Target: a type II toxin-antitoxin system HicB family antitoxin from Lactobacillus.

Target sequence: MKSLTYKGYQGNIEEKQDFFFGHVLGLQNTIISYEGRNLKELEKDFRAGIDDYLENCRLQQVEPEKAKYWAQ

Starting binder, a nanobody: DVQLQASGGGSVQAGGSLRLSCVASQNILGMFNIGWYRQVPGSQRERVALIRIDKPYYAGSVEGRFTISRDNAKNSIYLQMNNLKPEDSAVYYCRAIAGGLYWGQGTQVTVSS

A model of the two together, with the target as the first chain:
Amino acid sequence: MKSLTYKGYQGNIEEKQDFFFGHVLGLQNTIISYEGRNLKELEKDFRAGIDDYLENCRLQQVEPEKAKYWAQ
Amino acid sequence: DVQLQASGGGSVQAGGSLRLSCVASQNILGMFNIGWYRQVPGSQRERVALIRIDKPYYAGSVEGRFTISRDNAKNSIYLQMNNLKPEDSAVYYCRAIAGGLYWGQGTQVTVSS
């Protein structure tokens, strides 16, 4: 089963009807979700979502949440 | 599960404005991919706008006329629709992706020429 990885985050891939979607795995307090009409657009949105999250953390001066599986 | 309640639809003359609201159920903190879709009878739903945190993304057909915004304190997103055209007539739905796919009830927008 295919998954997405970017900057230490991993995300799943779900397909429903005519589009793909998913969310970053292993986060307890943060939701980072993404979607795309195809896998290429899905991965672009996945990367954008993580970049948006990290930039927001920087602007709010908070540490980004690490996924639970990073400790393994 | 996330529950979404959309409102604010109505009838307006071309060139007019409407503001749609979508209220999410509690515990929707950190919802990063939420937006608006619309559907004309006999067609598939098309994405109109989405917002990630405070960063908006728009379909080309509505860019510059529609504005999506977010109010986390009210667990709400909004779609300000300006300079409406007859082709904007549709049922508008809000949708969230938060571990699953969640749709709100539709709200009708009708733009007369």

Every structure and every verdict on binding below is a computer prediction; nothing here has been measured.

### Variant 1: Asp54Asn and Gly99Arg

Q: Do the replacements Asp54Asn (CDR2) and Gly99Arg (CDR3) cost us anything in predicted binding to the target?

A: No, predicted binding improves, and both become part of the baseline. The starting binder has no reliable predicted placement, so its old contacts can't be described. In the new model, Arg99 packs against target His23 and Ile31, and its side chain hydrogen-bonds to the backbone of target Leu27. Asn54 has no lasting contact. Arg99's long, polar side chain probably helps, but the two replacements were not separated.

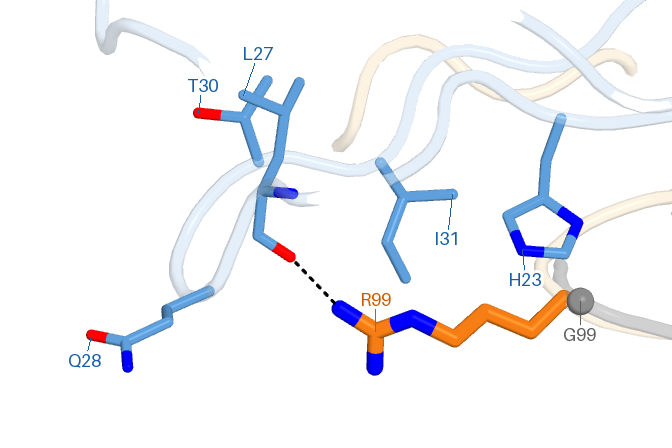
Close-up of Gly99Arg, old side chain gray, new one orange, with target residues His23, Leu27, Gln28, Thr30 and Ile31 in blue. The close-ups each come from a single predicted structure, whose polar contacts are dashed; only those that persist from model to model count as bonds in the text.

### Variant 2: Met31Asp and Ile97Tyr

Q: Do Met31Asp (CDR1) and Ile97Tyr (CDR3) reduce the binder's predicted affinity for the target?

A: Yes, by a large margin, so the baseline stays. There, Met31 shares a backbone-to-backbone hydrogen bond with target Ile31 and packs against target Ile32, Asp52 and Tyr53. Ile97 packs against target Phe21, Ser33 and Glu35, and its backbone hydrogen-bonds to Ser33. With both replacements, the model no longer finds a trustworthy placement. One plausible reason is that Asp31 brings a negative charge towards target Asp52, but Tyr97 could be equally to blame.

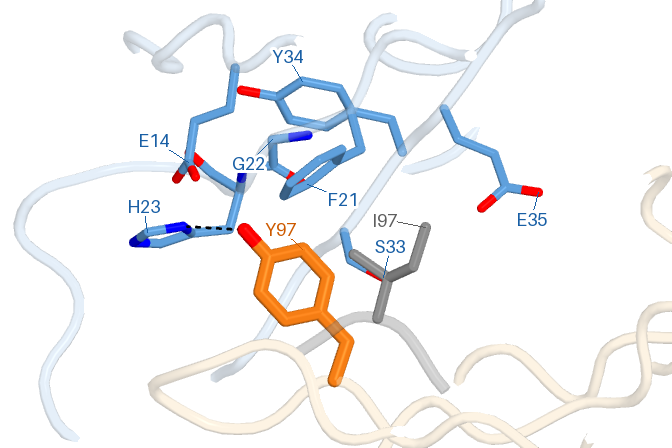
Close-up of Ile97Tyr, with target residues Glu14, Phe21, Gly22, His23, Ser33, Tyr34 and Glu35.

### Variant 3: Ile53Phe

Q: What does Ile53Phe, in CDR2, do to the predicted strength of the complex?

A: Nothing notable, and the baseline keeps Ile53. That isoleucine packs against target Asn56. Phe53 still does, and also reaches target Asp52 and Tyr53. The larger aromatic ring presumably explains the wider contact, yet the prediction shows no clear benefit from it. More contact does not automatically mean better predicted binding.

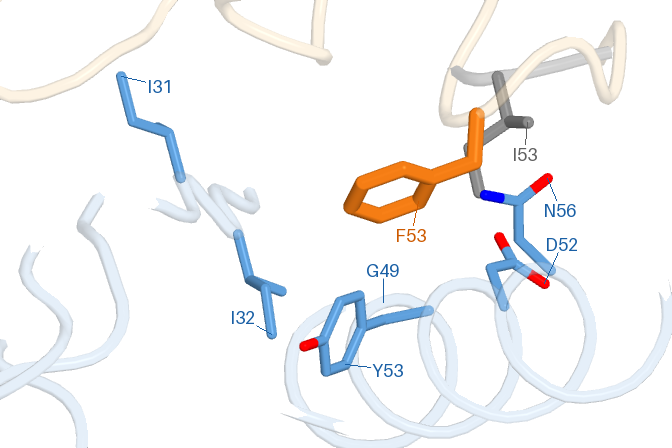
Close-up of Ile53Phe, with target residues Ile31, Ile32, Gly49, Asp52, Tyr53 and Asn56.

### Variant 4: Arg52Lys and Ile97Met

Q: Briefly: Arg52Lys (CDR2), Ile97Met (CDR3) and predicted binding?

A: The pair impairs it, and the baseline is unchanged. Arg52 forms salt bridges with target Asp45 and Asp52 and packs against target Gly49. Lys52 keeps the positive charge but only the salt bridge to Asp45. Met97 preserves all of Ile97's contacts: the packing on target Phe21, Ser33 and Glu35, and the backbone hydrogen bond to Ser33. The contacts therefore point towards Lys52 as the weaker partner, though the pair was only tested together.

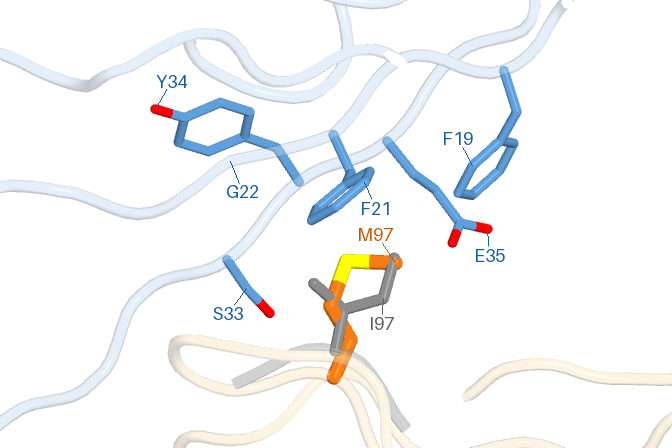
Close-up of Ile97Met, with target residues Phe19, Phe21, Gly22, Ser33, Tyr34 and Glu35.

### Variant 5: Asn33Ser

Q: Is this binder improved by Asn33Ser, in CDR1?

A: It appears not; predicted binding worsens, and Asn33 stays in the baseline. Asn33's backbone hydrogen-bonds to target Ser33. Ser33 of the binder keeps that bond and adds another, from its side chain to the backbone of the same target residue. On contacts alone this should look at least as good, so they do not explain the result.

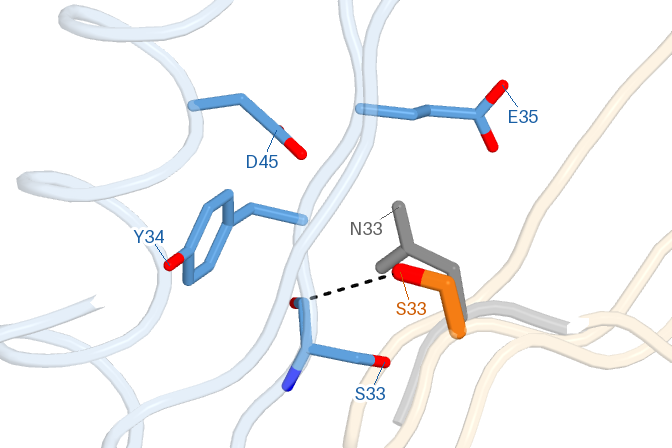
Close-up of Asn33Ser, with target residues Ser33, Tyr34, Glu35 and Asp45.

### Variant 6: Ile53Phe, Ile97Leu and Leu101Glu

Q: Do Ile53Phe (CDR2), Ile97Leu and Leu101Glu (both CDR3) cost us anything in predicted binding to the target?

A: No, predicted binding improves, and all three join the baseline. Phe53 extends Ile53's packing on target Asn56 to Ile32, Asp52 and Tyr53. Leu97 keeps Ile97's contacts with target Phe21, Ser33 and Glu35 and adds packing on Tyr34. Leu101 packs against target Lys16, Phe19 and Phe21; Glu101 gives that up for a salt bridge with Lys16. Opposite charges make this exchange a reasonable contributor. Phe53 made little difference alone, but the variant does not show which replacement matters most here.

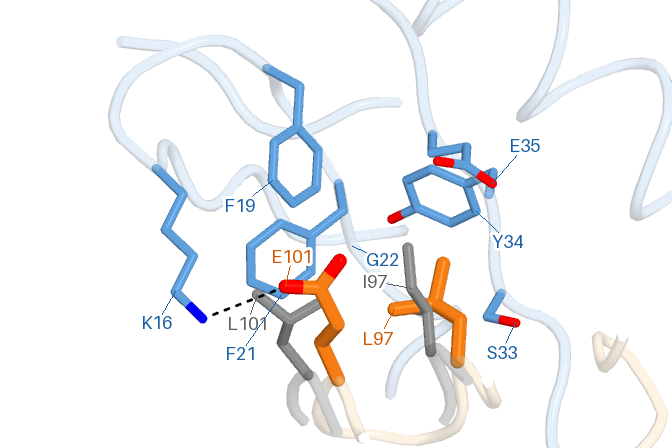
Close-up of Ile97Leu and Leu101Glu, with target residues Lys16, Phe19, Phe21, Gly22, Ser33, Tyr34 and Glu35.

### Variant 7: Pro56Ile

Q: Does Pro56Ile, in CDR2, reduce the binder's predicted affinity for the target?

A: No, it raises it, and Ile56 enters the baseline. Neither Pro56 nor Ile56 has a lasting contact with the target, so any effect must be indirect. Elsewhere, the binder's Asn33 now packs against target Ser33, Tyr37 against target Phe19, and Lys55 forms a salt bridge with target Glu55. In exchange, Leu97 loses its packing on target Tyr34 and Glu35, and Glu101 its salt bridge with target Lys16. This mixed picture does not settle the cause.

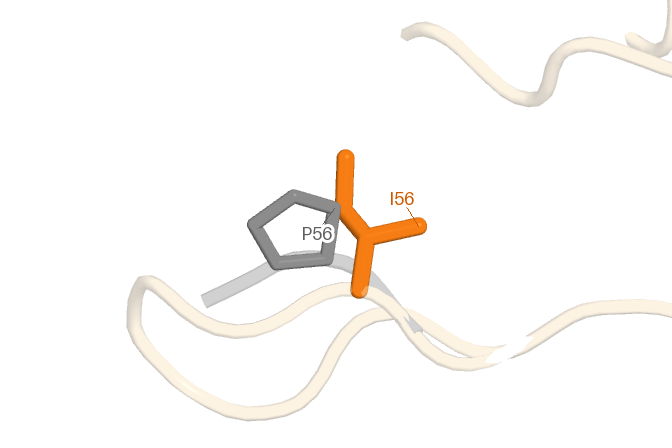
Close-up of Pro56Ile, with no target residue near enough to be drawn.

### Variant 8: Asn54Val, Ala98Pro and Arg99Lys

Q: What do Asn54Val (CDR2), Ala98Pro and Arg99Lys (both CDR3) do to the predicted strength of the complex?

A: Together they weaken it, so none is kept. Val54 actually gains: Asn54's light touches on target Asp52, Glu55, Asn56 and Leu59 become packing, with a backbone hydrogen bond to Asp52. In CDR3, Ala98 loses its packing on target Ile31 and its backbone hydrogen bond to target Ser33; Pro98 only grazes both. Arg99 packs on target His23, bonds to it through its backbone, and reaches the backbone of Leu27 through its side chain. Lys99 keeps only the packing. The CDR3 losses probably outweigh the gain, but the replacements were not separated.

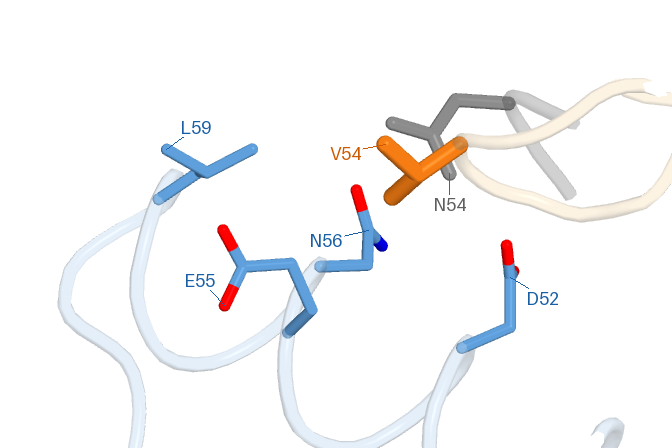
Close-up of Asn54Val, with target residues Asp52, Glu55, Asn56 and Leu59.

### Variant 9: Met31Thr and Ala98Gly

Q: Briefly: Met31Thr (CDR1), Ala98Gly (CDR3) and predicted binding?

A: The pair improves it, and both are carried into the baseline. In the current model Met31 only brushes target Asn29 and Ile31; Thr31 brushes Ile31 alone. Ala98 packs on Ile31 and hydrogen-bonds to target Ser33 through its backbone, and Gly98, having no side chain, keeps just the bond. Direct contact thus shrinks at both positions. The salt bridge between Glu101 and target Lys16 returns, which may help, but no single cause is isolated.

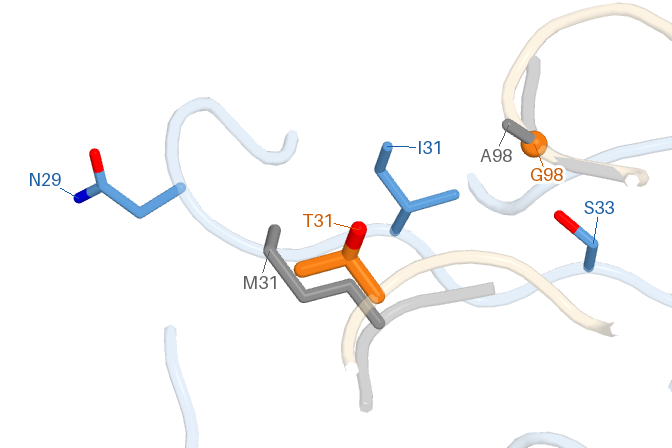
Close-up of Ala98Gly and Met31Thr, with target residues Asn29, Ile31 and Ser33.

### Variant 10: Leu29Val and Phe32Tyr

Q: Is this binder improved by Leu29Val and Phe32Tyr, both in CDR1?

A: It appears not; the prediction is essentially unchanged, and the baseline keeps Leu29 and Phe32. Position 29 has no lasting target contact with either side chain. Phe32 packs against target Ile31, and so does Tyr32. Both are aromatic, which fits the lack of any visible difference.

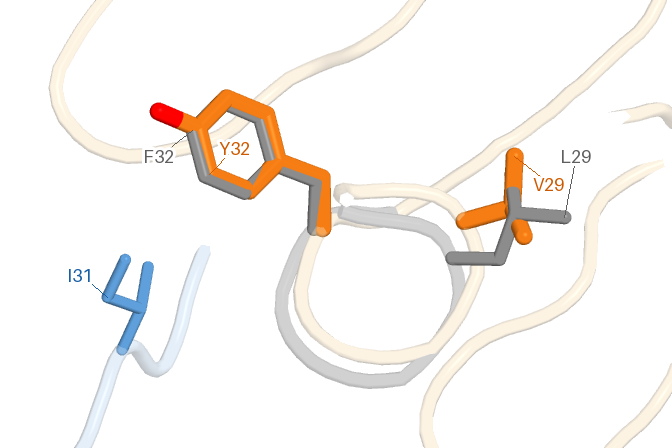
Close-up of Phe32Tyr and Leu29Val, with target residue Ile31.

### Variant 11: Leu97Ile, Arg99Asn and Glu101Phe

Q: Do Leu97Ile, Arg99Asn and Glu101Phe, all in CDR3, cost us anything in predicted binding to the target?

A: Yes, a great deal of predicted binding is lost, and the baseline stands. Leu97 packs on target Phe21 and Ser33; Ile97 packs on Ser33 and Glu35 and adds a backbone hydrogen bond to Ser33. Arg99's packing on target His23 and Ile31 fades to light touches, and its hydrogen bonds to His23 and Leu27 go. Phe101 packs on target Lys16 and Phe21 but cannot replace Glu101's salt bridge with Lys16. Losing two charged side chains is a likely factor, though the shares are unknown.

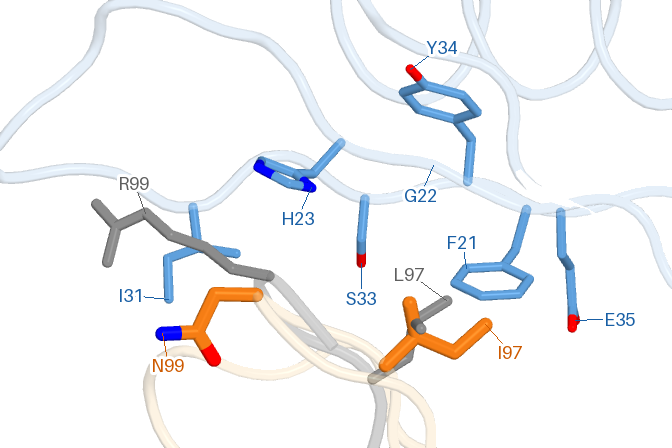
Close-up of Leu97Ile and Arg99Asn, with target residues Phe21, Gly22, His23, Ile31, Ser33, Tyr34 and Glu35.

### Variant 12: Phe53Met, Tyr57Lys and Arg99Leu

Q: Do Phe53Met, Tyr57Lys (both CDR2) and Arg99Leu (CDR3) reduce the binder's predicted affinity for the target?

A: Yes, they reduce it sharply, and the baseline is kept. Phe53 packs on target Ile32, Asp52, Tyr53 and Asn56; Met53 holds only Asp52 and Tyr53. Tyr57 hydrogen-bonds to target Asp52, whereas Lys57 merely grazes Asp45. Leu99 retains Arg99's packing on target His23 and Ile31 but neither hydrogen bond. Leucine's nonpolar side chain cannot stand in for arginine's polar reach, which probably contributes to the combined loss.

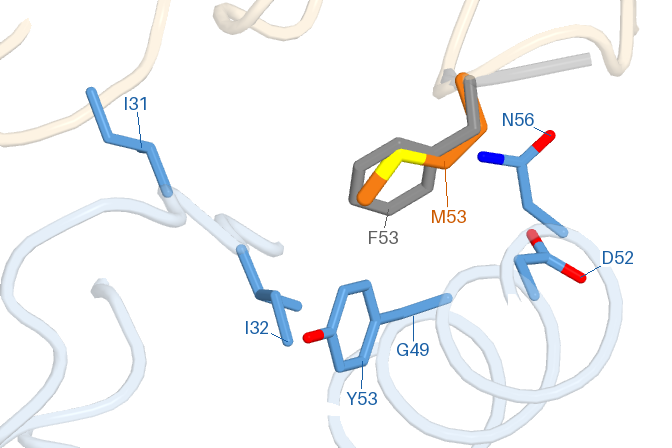
Close-up of Phe53Met, with target residues Ile31, Ile32, Gly49, Asp52, Tyr53 and Asn56.

### Variant 13: Tyr57Phe, Arg95Asn and Gly98Asn

Q: What do Tyr57Phe (CDR2), Arg95Asn and Gly98Asn (both CDR3) do to the predicted strength of the complex?

A: They weaken it severely, leaving the baseline as it was. Tyr57's hydrogen bond to target Asp52 becomes a faint touch from Phe57. Arg95 forms a salt bridge with target Glu35; uncharged Asn95 cannot, and has no lasting contact. Gly98's backbone bond to target Ser33 is replaced by light touches from Asn98 on Ile31 and Ser33. Leu97 also loses its packing on target Phe21 and Ser33. The missing charge pair is a likely part of the loss, not a proven sole cause.

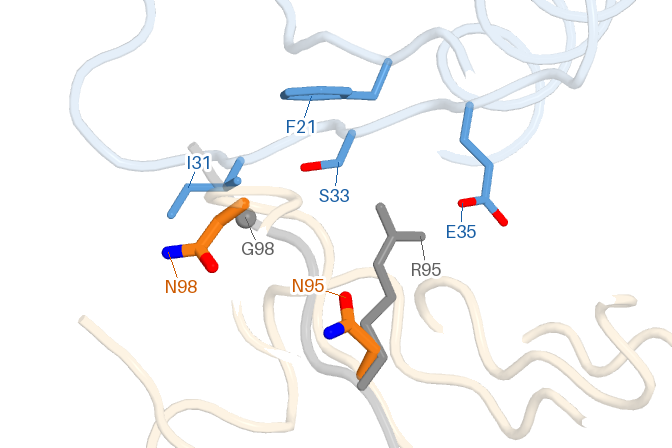
Close-up of Gly98Asn and Arg95Asn, with target residues Phe21, Ile31, Ser33 and Glu35.

### Variant 14: Arg52Ser and Asn54Gly

Q: Briefly: Arg52Ser, Asn54Gly (both CDR2) and predicted binding?

A: The pair impairs it badly, and the baseline remains. Arg52 forms salt bridges with target Asp45 and Asp52, packs on Gly49, and hydrogen-bonds through its side chain to the backbone of target Ser33. Asn54 only grazes target Asp52, Asn56 and Leu59. With both replaced, no dependable placement is predicted. Serine is short and uncharged, so losing Arg52 is the likelier problem, but the test does not isolate it.

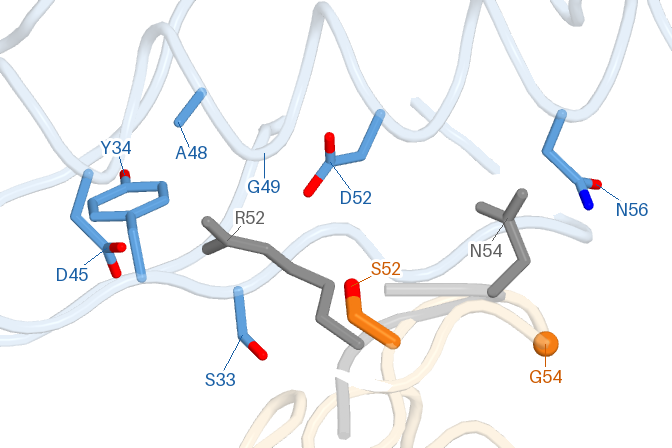
Close-up of Arg52Ser and Asn54Gly, with target residues Ser33, Tyr34, Asp45, Ala48, Gly49, Asp52 and Asn56.

### Variant 15: Phe32Ile, Arg52Gly and Arg95Thr

Q: Is this binder improved by Phe32Ile (CDR1), Arg52Gly (CDR2) and Arg95Thr (CDR3)?

A: It appears not; predicted binding worsens greatly, and the baseline holds. In it, Phe32 packs on target Ile31, Arg52 pairs with target Asp45 and Asp52, and Arg95 pairs with target Glu35. The altered binder has no placement the model can support, so its new contacts cannot be read. Removing two positive charges that face acidic target residues offers a sensible explanation, without ruling out a part for Ile32.

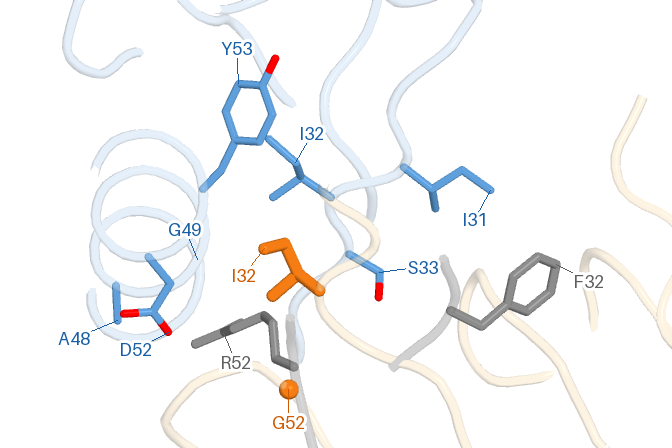
Close-up of Arg52Gly and Phe32Ile, with target residues Ile31, Ile32, Ser33, Ala48, Gly49, Asp52 and Tyr53.

### Variant 16: Thr31Leu and Phe53Arg

Q: Do Thr31Leu (CDR1) and Phe53Arg (CDR2) cost us anything in predicted binding to the target?

A: Yes, much of the predicted binding is lost, and the baseline keeps Thr31 and Phe53. Leu31 packs on target Ile31, which Thr31 only brushes. Arg53 forms salt bridges with target Asp45 and Asp52, packs on Gly49 and Asp52, and hydrogen-bonds to the backbone of Ser33. Those are largely contacts that Arg52 already makes in the baseline, while Phe53's packing on target Ile32, Tyr53 and Asn56 disappears. Arg53 may therefore duplicate one role and vacate another, though Leu31 changed too.

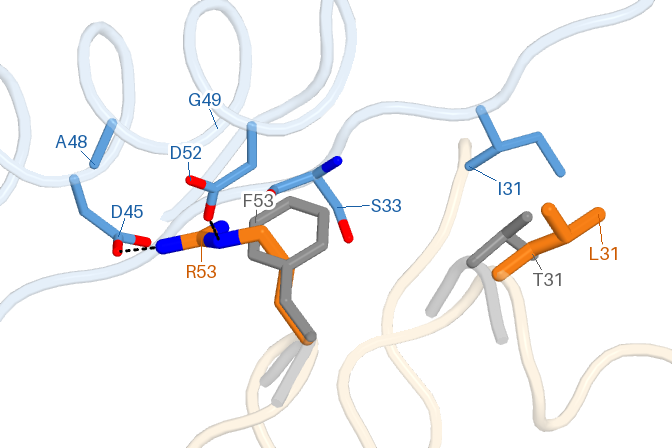
Close-up of Phe53Arg and Thr31Leu, the old binder laid onto the new pose, with target residues Ile31, Ser33, Asp45, Ala48, Gly49 and Asp52.

### Variant 17: Leu97Ile and Gly98Asn

Q: Do Leu97Ile and Gly98Asn, neighbours in CDR3, reduce the binder's predicted affinity for the target?

A: Yes, they reduce it strongly, and neither is kept. Leu97 packs on target Phe21 and Ser33; Ile97 retains only Ser33. Gly98's backbone hydrogen bond to target Ser33 vanishes, and Asn98 just touches Ile31. Arg99 also loses its backbone bond to target His23. The bulkier Asn98 may disturb this stretch, but the pair leaves its share open.

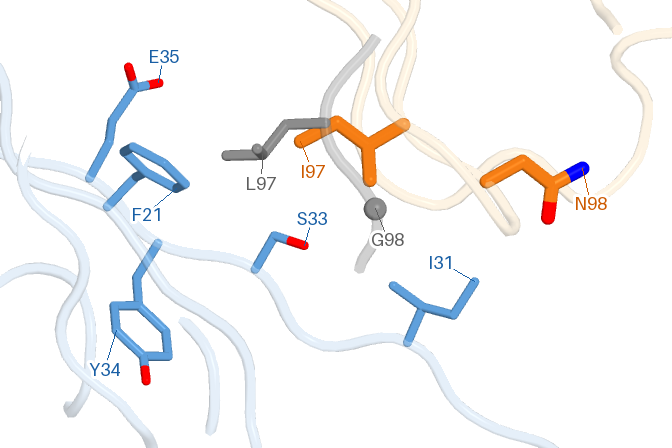
Close-up of Leu97Ile and Gly98Asn, with target residues Phe21, Ile31, Ser33, Tyr34 and Glu35.

### The best design

The baseline after variant 9 is the overall best, and is predicted to bind far better than the starting binder. It carries Met31Thr, Ile53Phe, Asp54Asn, Pro56Ile, Ile97Leu, Ala98Gly, Gly99Arg and Leu101Glu.

Best design: DVQLQASGGGSVQAGGSLRLSCVASQNILGTFNIGWYRQVPGSQRERVALIRFNKIYYAGSVEGRFTISRDNAKNSIYLQMNNLKPEDSAVYYCRALGRGEYWGQGTQVTVSS

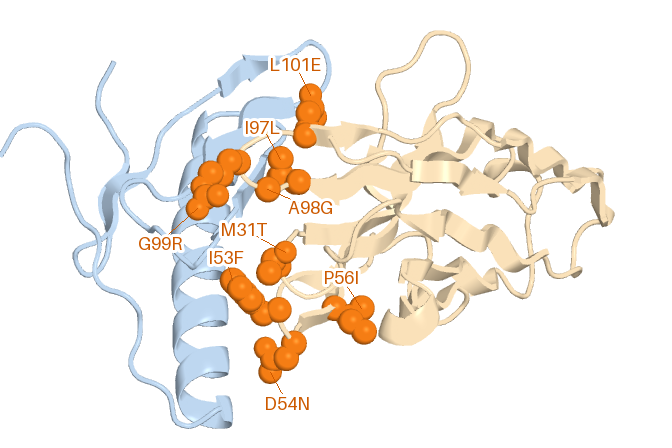
The whole complex, target pale blue and binder pale orange, with the side chains that differ from the starting binder as orange spheres.

### What this target wants from a binder

Q: Which positions carry the predicted interface, and what does each need?

A: The predictions favor positive charge facing the target's acidic residues. Position 52 wants arginine, for target Asp45 and Asp52: lysine, serine and glycine all appeared in weaker variants. Arg95, opposite target Glu35, also looks worth keeping. Position 99 favors arginine, which combines packing on target His23 and Ile31 with hydrogen bonding; lysine, asparagine and leucine each lost some of that. At position 101, glutamate suits target Lys16. Nearly all of these replacements came in combinations, so each lesson is a leaning, not a proof.

Position 53 suits a broad aromatic side chain against target Ile32, Tyr53 and Asn56, though phenylalanine alone gave no clear gain over isoleucine. Position 32 accepts phenylalanine or tyrosine against target Ile31. Leucine looks suitable at 97, beside target Phe21, and glycine at 98, where the backbone meets target Ser33. Keep Asn33, whose replacement by serine alone was unfavorable, and Tyr57, which bonds to target Asp52. Isoleucine at 56 helps without touching the target, for reasons the contacts leave open.

Q: What is best avoided?

A: The predictions advise against removing the arginines at 52, 95 and 99, adding a side chain as large as asparagine at 98, or placing a negative charge at 31. They also caution against judging a replacement by its own contacts alone: some gained contacts without benefit, and others helped while touching less.